Engineer: A serine set among acidic side chains marks this helical site on peptide chain release factor 2 from Bacillota. The binder is an antibody Fv.

The target, possibly a single domain, is: MNKIRRKSLAEVKEQIEAIKDTLQELLDEEQEYLDNIPENMQSSERYEKAEEAVSALEDAVSSLEDAVDNIDTAIE

The starting design is: VH: QVQLVQSGAEVKKPGASVKVSCKASGYTFTKLRIHWVRQAPGQGLEWMGYINPPDGQAKYNEKFKGKATMTSDTSASTAYMELSSLRSDDTAVYYCARGERVGARGLAYWGQGTTVTVSS VL: DIVMTQSPSTLSASVGDRVTITCKASQSINKYLAWYQQKPGKAPKLLISDATKLQSGVPSRFSGSGSGTEFTLTISSLQPDDFATYFCQQYKQTPWTFGQGTKLEIK

Structure prediction before any mutation:
């Protein structure tokens, strides 16, 4: 892999890391929403949907972390 | 009540394998990742990775790739970590842990630890 | 890997003292830091998550502050039960990493 391609991949990695940071902030917001649902409503459809959203966002963050790891391997 | 109960202490010879179990109770096992953390004698804590029980996917700290294999059995609500080709520097206490709730990253619940001793 | 450096390595203090332990990250981890207490022969206990959020059942004398690269754990009035080793841990990116620990000894 040439120097130019290594540099381009490093720039792509930085963009993915920035998007991941934004996604983590949105995950934190949904988590806070989930945390503020009263205990007596935790069997509700609203609560279940919020749990599903938090779980899906956590998976999305993990996928971006994997993408960064794979770019690092390619640049090796 | 959330509990993580680990298998008992193991004494192994170099070259052997060991499989540590972590039985979960008090919550829906498939909702949360199970993390593994090791602590060598007189050393700090090292994050080894996690298993995601619903899809069986694991993420490893690169340091432990090829050494550790993380799996789960959803019917038994149990996570496993197998250590292969044991060496004396694999001697440590191995903990399983999970976050407080879905999406939480601080490790709120810990197993009691499993001491693995590798000696000739 | 993000390196977490704690100071001091060992701290001696008396019951009633205000104690501060510092944790420094090699790069920004935003708020994504936890503090743990560990007593000999026991698993770590989560005290604080996201730099400042006190966990349920943890005494209010414990507090956390900081963001970015520098974080502190404060015990406002040290109690005999607080004799332990304290670890910080970042979870902004994998691999998650711990500080080397601070042993708090009571005089």
């Amino acid at each position: 892999m040439n120097k130019i391609r290594r540099k381009s991949l490093a720039e792509v990695k930085e963009q993915i890391e920035a998007i991941k940071d934004t996604l983590q902030e949105l995950l934190d917001e949904e988590q806070e929403y989930l945390d503020n649902i009263p205990e007596n409503m935790q069997s509700s459809e609203r609560y279940e949907k919020a749990e599903e959203a938090v779980s899906a966002l956590e998976d999305a963050v993990s996928s971006l972390e994997d993408a960064v790891d794979n770019i690092d391997t390619a640049i090796e | 009540q959330v509990q993580l109960v680990q298998s008992g202490a193991e004494v192994k010879k170099p070259g052997a394998s060991v499989k540590v179990s972590c039985k979960a109770s008090g919550y829906t096992f498939t909702k949360l990742r199970i993390h593994w953390v090791r602590q060598a004698p007189g050393q700090g804590l090292e994050w080894m990775g996690y298993i995601n029980p619903p899809d069986g996917q694991a993420k490893y700290n690169e340091k432990f790739k090829g050494k550790a294999t993380m799996t789960s059995d959803t019917s038994a609500s149990t996570a496993y970590m197998e250590l292969s080709s044991l060496r004396s520097d694999d001697t440590a206490v191995y903990y399983c842990a999970r976050g407080e709730r879905v999406g939480a990253r601080g490790l709120a619940y810990w197993g009691q630890g499993t001491t693995v001793t590798v000696s000739s | 890997d993000i390196v977490m450096t704690q100071s001091p390595s060992t701290l001696s203090a008396s019951v009633g003292d205000r104690v501060t332990i510092t944790c420094k990250a090699s790069q920004s981890i935003n708020k994504y830091l936890a503090w743990y207490q560990q007593k000999p022969g026991k698993a770590p206990k989560l005290l604080i998550s996201d730099a400042t959020k006190l966990q349920s059942g943890v005494p209010s004398r414990f507090s956390g502050s900081g963001s970015g690269t520098e974080f502190t754990l404060t015990i406002s009035s040290l109690q005999p039960d607080d004799f332990a080793t304290y670890f910080c841990q970042q979870y902004k990116q994998t691999p998650w990493t711990f500080g080397q620990g601070t042993k708090l000894e009571i005089k």

Analyst: Every structure and every change in binding here is computed, and none is measured. Numbering is sequential along each chain.

Engineer: The starting design is the current lead. Its heavy-chain Tyr50, in CDR-H2, hydrogen-bonds to that serine, target Ser62. Is the Y50F candidate worse at binding?

Analyst: Yes, it is predicted to be far worse, and no reliable bound arrangement emerges. Phenylalanine keeps the ring and lacks only the hydroxyl, which suggests that the hydrogen bond matters.

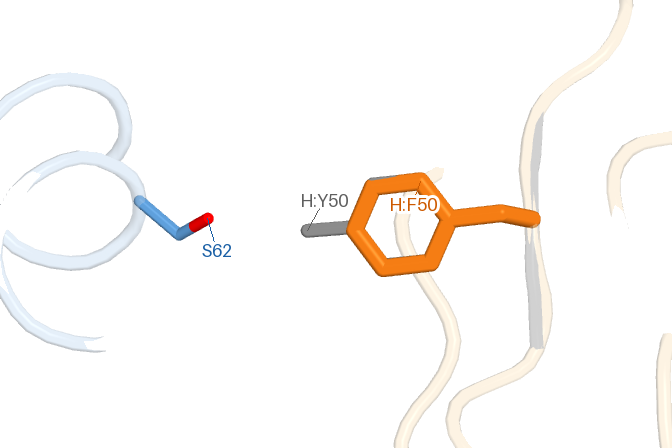
Heavy-chain Y50F is overlaid on the lead's pose beside target Ser62, with the old side chain gray, the new one orange and the target blue. In every panel, a dashed line is a polar contact in that particular model; the description keeps to bonds found in a majority of the models.

Engineer: Heavy-chain Val102, in CDR-H3, rests against target Val54 and Ser55, and its backbone hydrogen-bonds to target Gln31. If V102I were the only difference, would binding remain the same?

Analyst: No, predicted binding drops sharply, and the antibody's placement becomes uncertain. Isoleucine adds just one carbon, so the space against this helix may already be full.

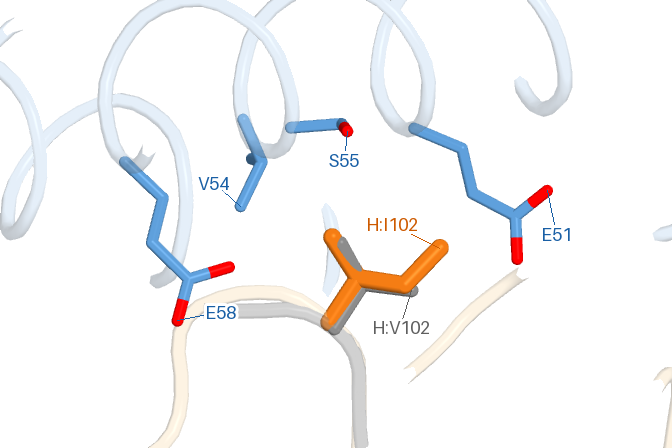
Heavy-chain V102I is overlaid on the lead's pose near target Val54 and Ser55.

Engineer: Light-chain Tyr32, in CDR-L1, lies against target Gln24 and hydrogen-bonds to Asp28. Is the Y32K version a better binder?

Analyst: No, it is modelled as a much poorer one, without a dependable complex. Lysine complements aspartate in charge, but its flexible chain probably cannot replace the ring's packing.

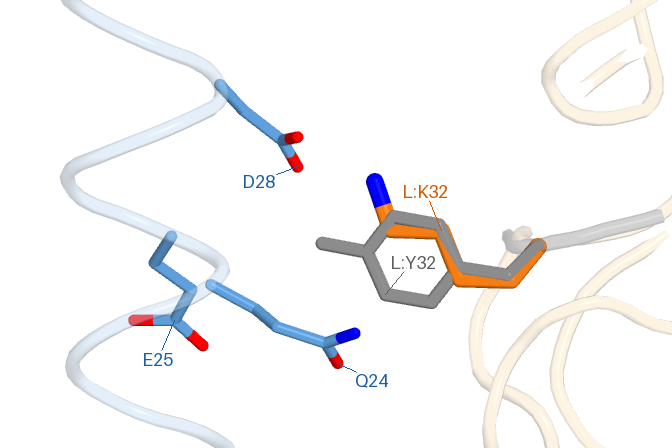
Light-chain Y32K is overlaid on the lead's pose near target Gln24, Glu25 and Asp28.

Engineer: Heavy-chain Arg101, in CDR-H3, leans on target Gln31 and Asp35 and forms a salt bridge with the latter. Is R101G worse when paired with light-chain Y32F, which removes the hydroxyl that bonds to target Asp28?

Analyst: Yes, far worse in the prediction, with no trustworthy contacts to read. The lost charge, the lost hydroxyl or a loop loosened by glycine could each be responsible.

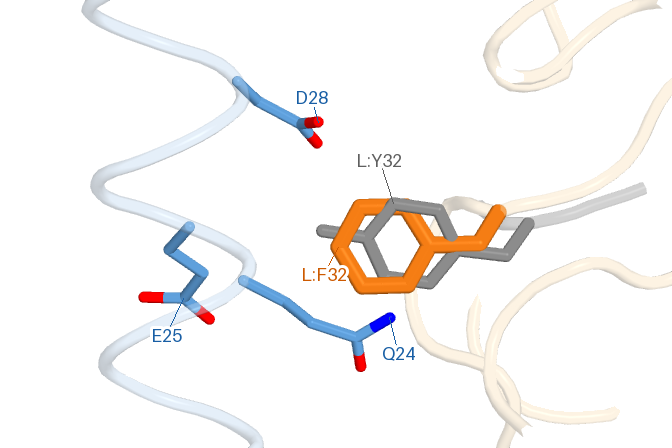
Light-chain Y32F is shown with target Gln24, Glu25 and Asp28.

Engineer: Heavy-chain Arg33, in CDR-H1, lies along target Glu58, forms salt bridges with Glu58 and Asp59, and hydrogen-bonds to Ser62. With R33H alone, would binding stay the same?

Analyst: Yes, it is expected to stay about the same, so the lead stands. Histidine only grazes target Glu58 and Asp59. Heavy-chain Arg101 loses its packing against target Gln31, while light-chain Thr94 gains a hydrogen bond to target Glu65. That may compensate, but the contacts do not fully explain the tolerance.

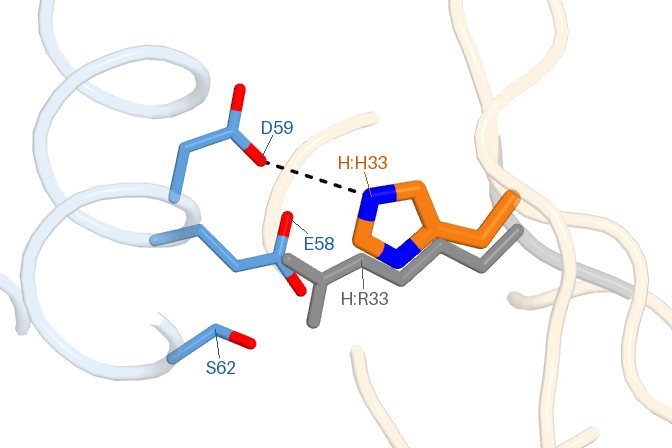
Heavy-chain R33H is shown with target Glu58, Asp59 and Ser62.

Engineer: Heavy-chain Lys31, in CDR-H1, forms a salt bridge with target Glu51. Does K31R make a better binder together with heavy-chain V102I, beside target Val54 and Ser55?

Analyst: No, the computed result is far poorer, with no settled binding mode. V102I alone also fares badly, so this says little about arginine, which keeps the charge.

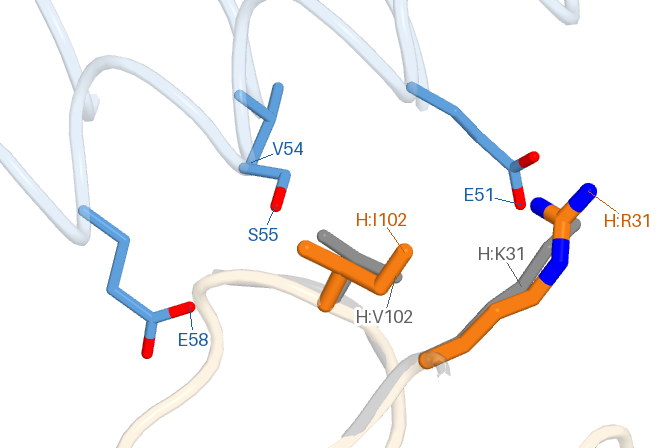
Heavy-chain K31R and V102I are overlaid on the lead's pose near target Glu51, Val54 and Ser55.

Engineer: Heavy-chain R33K and R101N replace the arginine at target Glu58 and Asp59 and the one at Asp35. Is this candidate worse?

Analyst: Yes, predicted binding is much weaker and the geometry unclear. Asparagine cannot form a salt bridge, and lysine has less reach and hydrogen-bonding capacity than arginine. Either mutation might cause the loss.

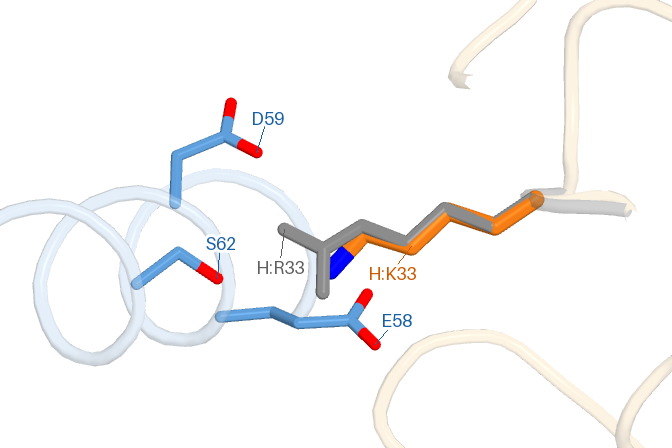
Heavy-chain R33K is overlaid on the lead's pose near target Glu58, Asp59 and Ser62.

Engineer: Light-chain Y32H puts a different ring where tyrosine meets target Gln24 and Asp28. Would binding be unchanged?

Analyst: No, it is predicted to decrease, though less severely than with lysine. The contacts remain uncertain. Perhaps the smaller ring preserves some packing but falls short of the aspartate.

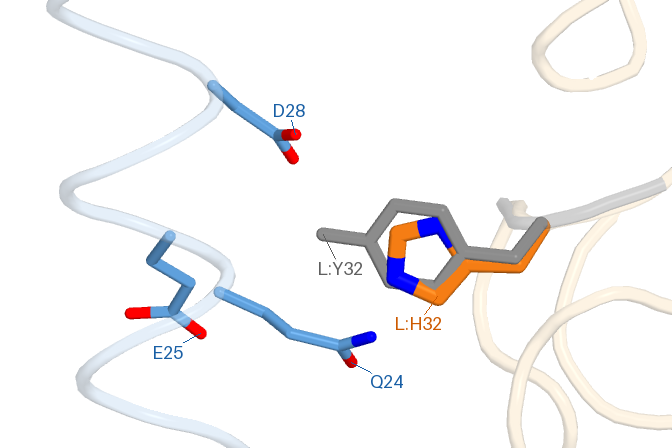
Light-chain Y32H is overlaid on the lead's pose near target Gln24 and Asp28.

Engineer: Heavy-chain K31N and R33H replace the partners of target Glu51 and of Glu58 and Asp59. Is that version better?

Analyst: No, it is modelled as far poorer and cannot be placed reliably. Since R33H alone is roughly neutral, losing the Glu51 salt bridge looks costly, at least once the arginine is also gone.

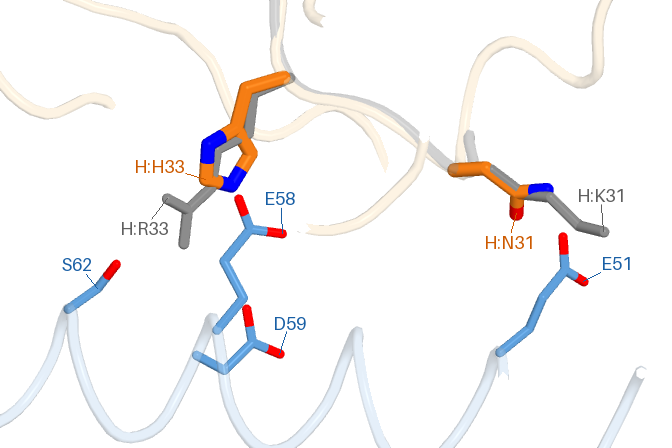
Heavy-chain K31N and R33H are overlaid on the lead's pose near target Glu51, Glu58 and Asp59.

Engineer: Heavy-chain R101K swaps the arginine touching target Gln31 and Asp35 for lysine. Is it worse than the current lead?

Analyst: No, it is predicted to bind better and becomes the current lead. Lysine keeps the Asp35 salt bridge without arginine's packing, and light-chain Thr94 gains a hydrogen bond to target Glu65. A slimmer cation may let the antibody settle more comfortably. The Thr94 bond also appears with the neutral R33H, so it may not be the whole explanation.

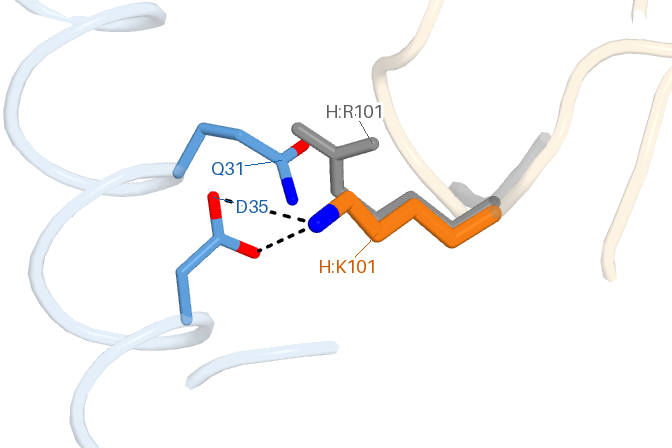
Heavy-chain R101K is shown with target Gln31 and Asp35.

Engineer: With R101K carried forward, heavy-chain Val102 contacts target Val54 and Ser55, while light-chain Tyr32 covers target Gln24 and Asp28 and bonds to the latter. If V102I and Y32L were the only differences, would binding hold?

Analyst: No, computed binding falls steeply, leaving no credible pose. Isoleucine may crowd the helix, and leucine lacks both ring and hydroxyl, but their effects cannot be separated here.

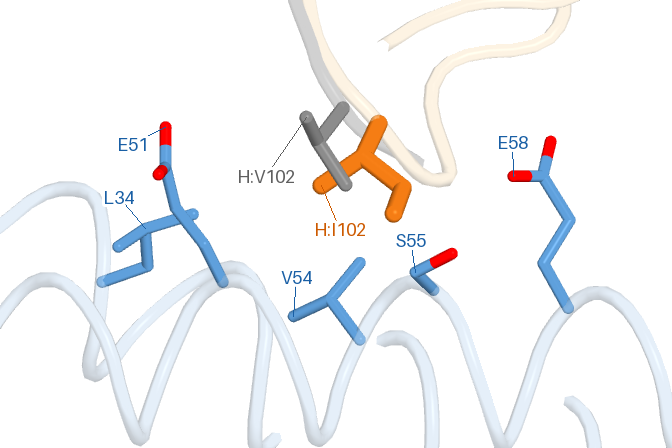
Heavy-chain V102I is overlaid on the lead's pose near target Leu34, Val54 and Ser55.

Engineer: Heavy-chain Arg33 still engages target Glu58, Asp59 and Ser62, and now also hydrogen-bonds to the Glu58 backbone. Is R33F a better binder?

Analyst: No, it is expected to be much poorer, and its placement is unresolved. Histidine is tolerated in the starting design, so lost charge is probably only part of the reason. A larger, nonpolar ring likely suits these carboxylates badly.

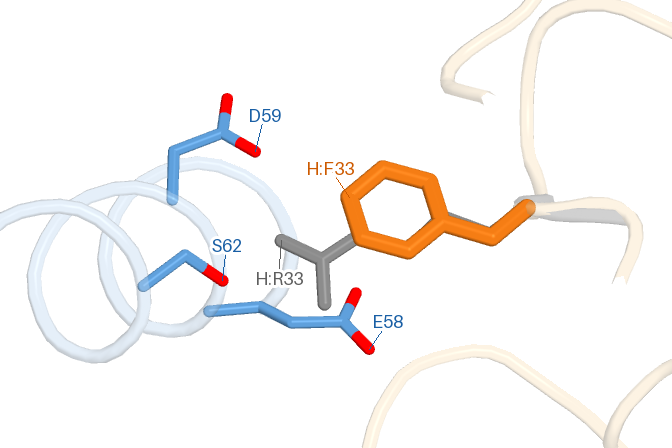
Heavy-chain R33F is overlaid on the lead's pose near target Glu58, Asp59 and Ser62.

Engineer: Heavy-chain Lys59, in CDR-H2, forms salt bridges with target Asp66 and Asp69. Is K59E worse?

Analyst: Yes, far worse by prediction, with no convincing complex. Reversing the charge presumably turns attraction to those aspartates into repulsion.

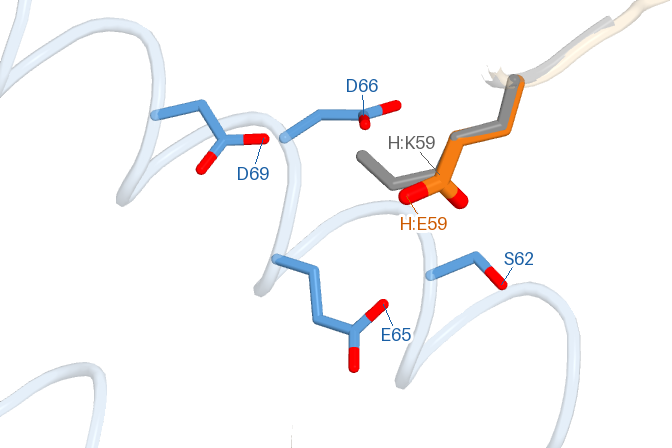
Heavy-chain K59E is overlaid on the lead's pose near target Glu65, Asp66 and Asp69.

Engineer: Heavy-chain Asn52, in CDR-H2, only brushes target Asp59, and light-chain Gln93, in CDR-L3, hardly reaches target Lys20 and Glu65. Would binding remain the same with N52R and Q93S?

Analyst: No, it is predicted to increase, and both mutations enter the current lead. Heavy-chain Arg52 forms a salt bridge with target Asp59, and light-chain Ser93 hydrogen-bonds to target Lys20. Turning marginal contacts into definite polar ones plausibly helps, though neither mutation can be credited alone.

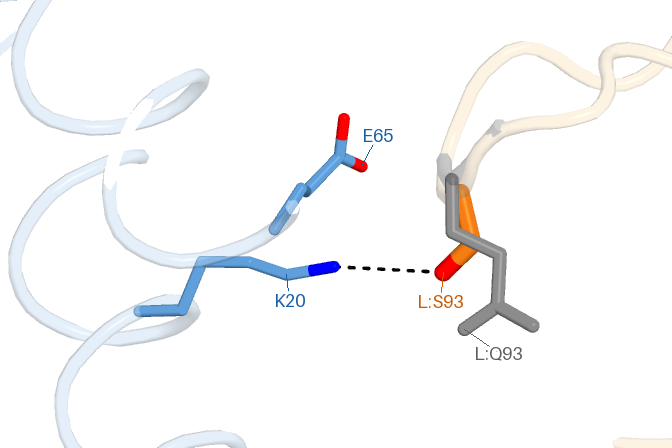
Light-chain Q93S is shown with target Lys20 and Glu65.

Engineer: Heavy-chain Pro54, also in CDR-H2, makes no consistent contact with the target. Is the P54K version better?

Analyst: Yes, it is the better binder in the prediction and becomes the current lead. Lysine hydrogen-bonds to target Ser55 and forms a salt bridge with Asp59. Heavy-chain Val102 gains packing against target Glu51, while light-chain Ser93 loses its bond to target Lys20. The gain probably comes from a long cation reaching acidic surface that proline cannot.

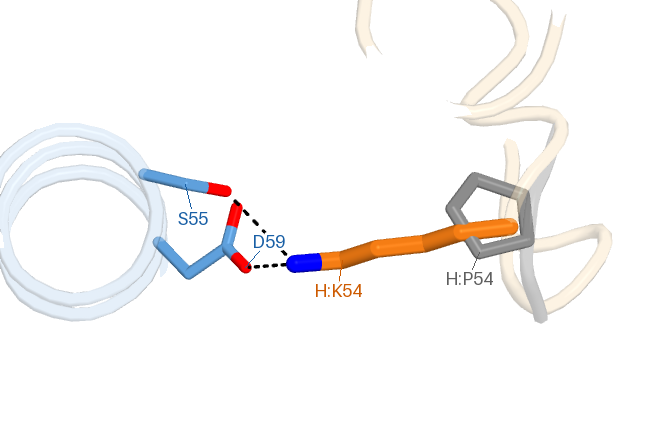
Heavy-chain P54K is shown with target Ser55 and Asp59.

Engineer: Light-chain Lys92, in CDR-L3, has a salt bridge with target Asp21 but sits near the positive charge of target Lys20. Is K92Y worse?

Analyst: No, modelled binding is about equivalent, and the lead keeps lysine. Tyrosine rests against Asp21 and hydrogen-bonds to it. Those contacts and relief from repulsion may balance the lost salt bridge.

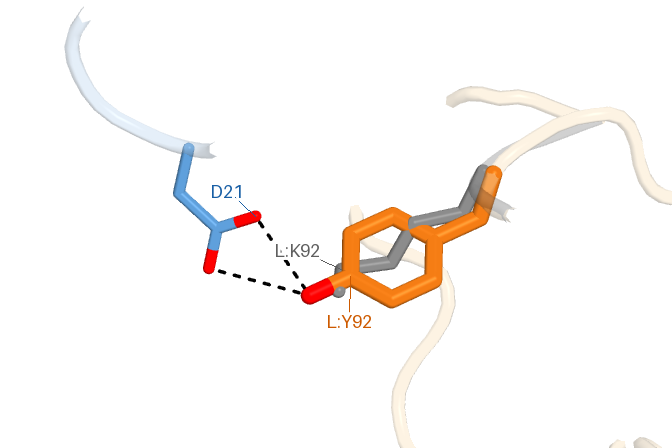
Light-chain K92Y is shown with target Asp21.

Engineer: Heavy-chain Arg52 lies against target Asp59 and pairs with its charge. Heavy-chain Val102 nestles among target Glu51, Val54 and Ser55, with a backbone bond to Gln31. Would R52D with V102W leave binding the same?

Analyst: No, predicted binding decreases greatly, and no clear pose remains. Aspartate would likely repel Asp59, and tryptophan may be too bulky where even isoleucine fares badly. Either could account for it.

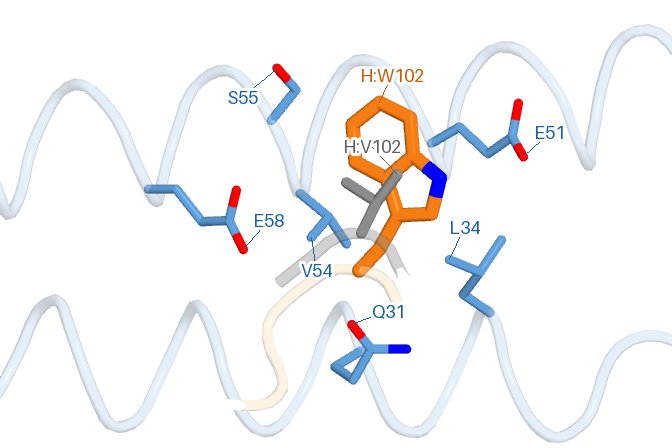
Heavy-chain V102W is shown with target Gln31, Glu51, Val54 and Ser55.

Engineer: Which candidate is best overall?

Analyst: The one carrying heavy-chain N52R, P54K and R101K with light-chain Q93S. It is predicted to bind far better than the start, and its interface is modelled with confidence.

Its sequence is: VH: QVQLVQSGAEVKKPGASVKVSCKASGYTFTKLRIHWVRQAPGQGLEWMGYIRPKDGQAKYNEKFKGKATMTSDTSASTAYMELSSLRSDDTAVYYCARGEKVGARGLAYWGQGTTVTVSS VL: DIVMTQSPSTLSASVGDRVTITCKASQSINKYLAWYQQKPGKAPKLLISDATKLQSGVPSRFSGSGSGTEFTLTISSLQPDDFATYFCQQYKSTPWTFGQGTKLEIK

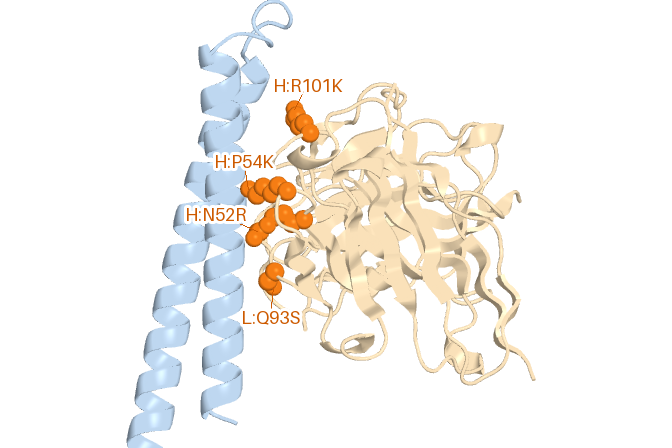
The whole final complex shows the target pale blue, the binder pale orange and the side chains that differ from the start as orange spheres.

Engineer: What does this target want from a binder?

Analyst: The predictions favor positive side chains spread along its acidic helices. On the heavy chain, Lys31 meets target Glu51, Lys59 meets target Asp66 and Asp69, and Lys101, preferred over arginine, meets target Asp35. Heavy-chain Arg33, Arg52 and Lys54 converge on target Asp59, while light-chain Lys31 pairs with target Asp28.

They also favor particular shapes: a small heavy-chain Val102 against target Val54 and Ser55, the heavy-chain Tyr50 hydroxyl at target Ser62, and light-chain Tyr32 across target Gln24 and Asp28. There is some latitude for tyrosine at light-chain 92 and, in the starting design, for histidine at heavy-chain 33.

They argue against enlarging that valine, replacing either contact tyrosine, putting a nonpolar ring at heavy-chain 33, stripping several positive charges together, or facing the target's aspartates with an acidic side chain.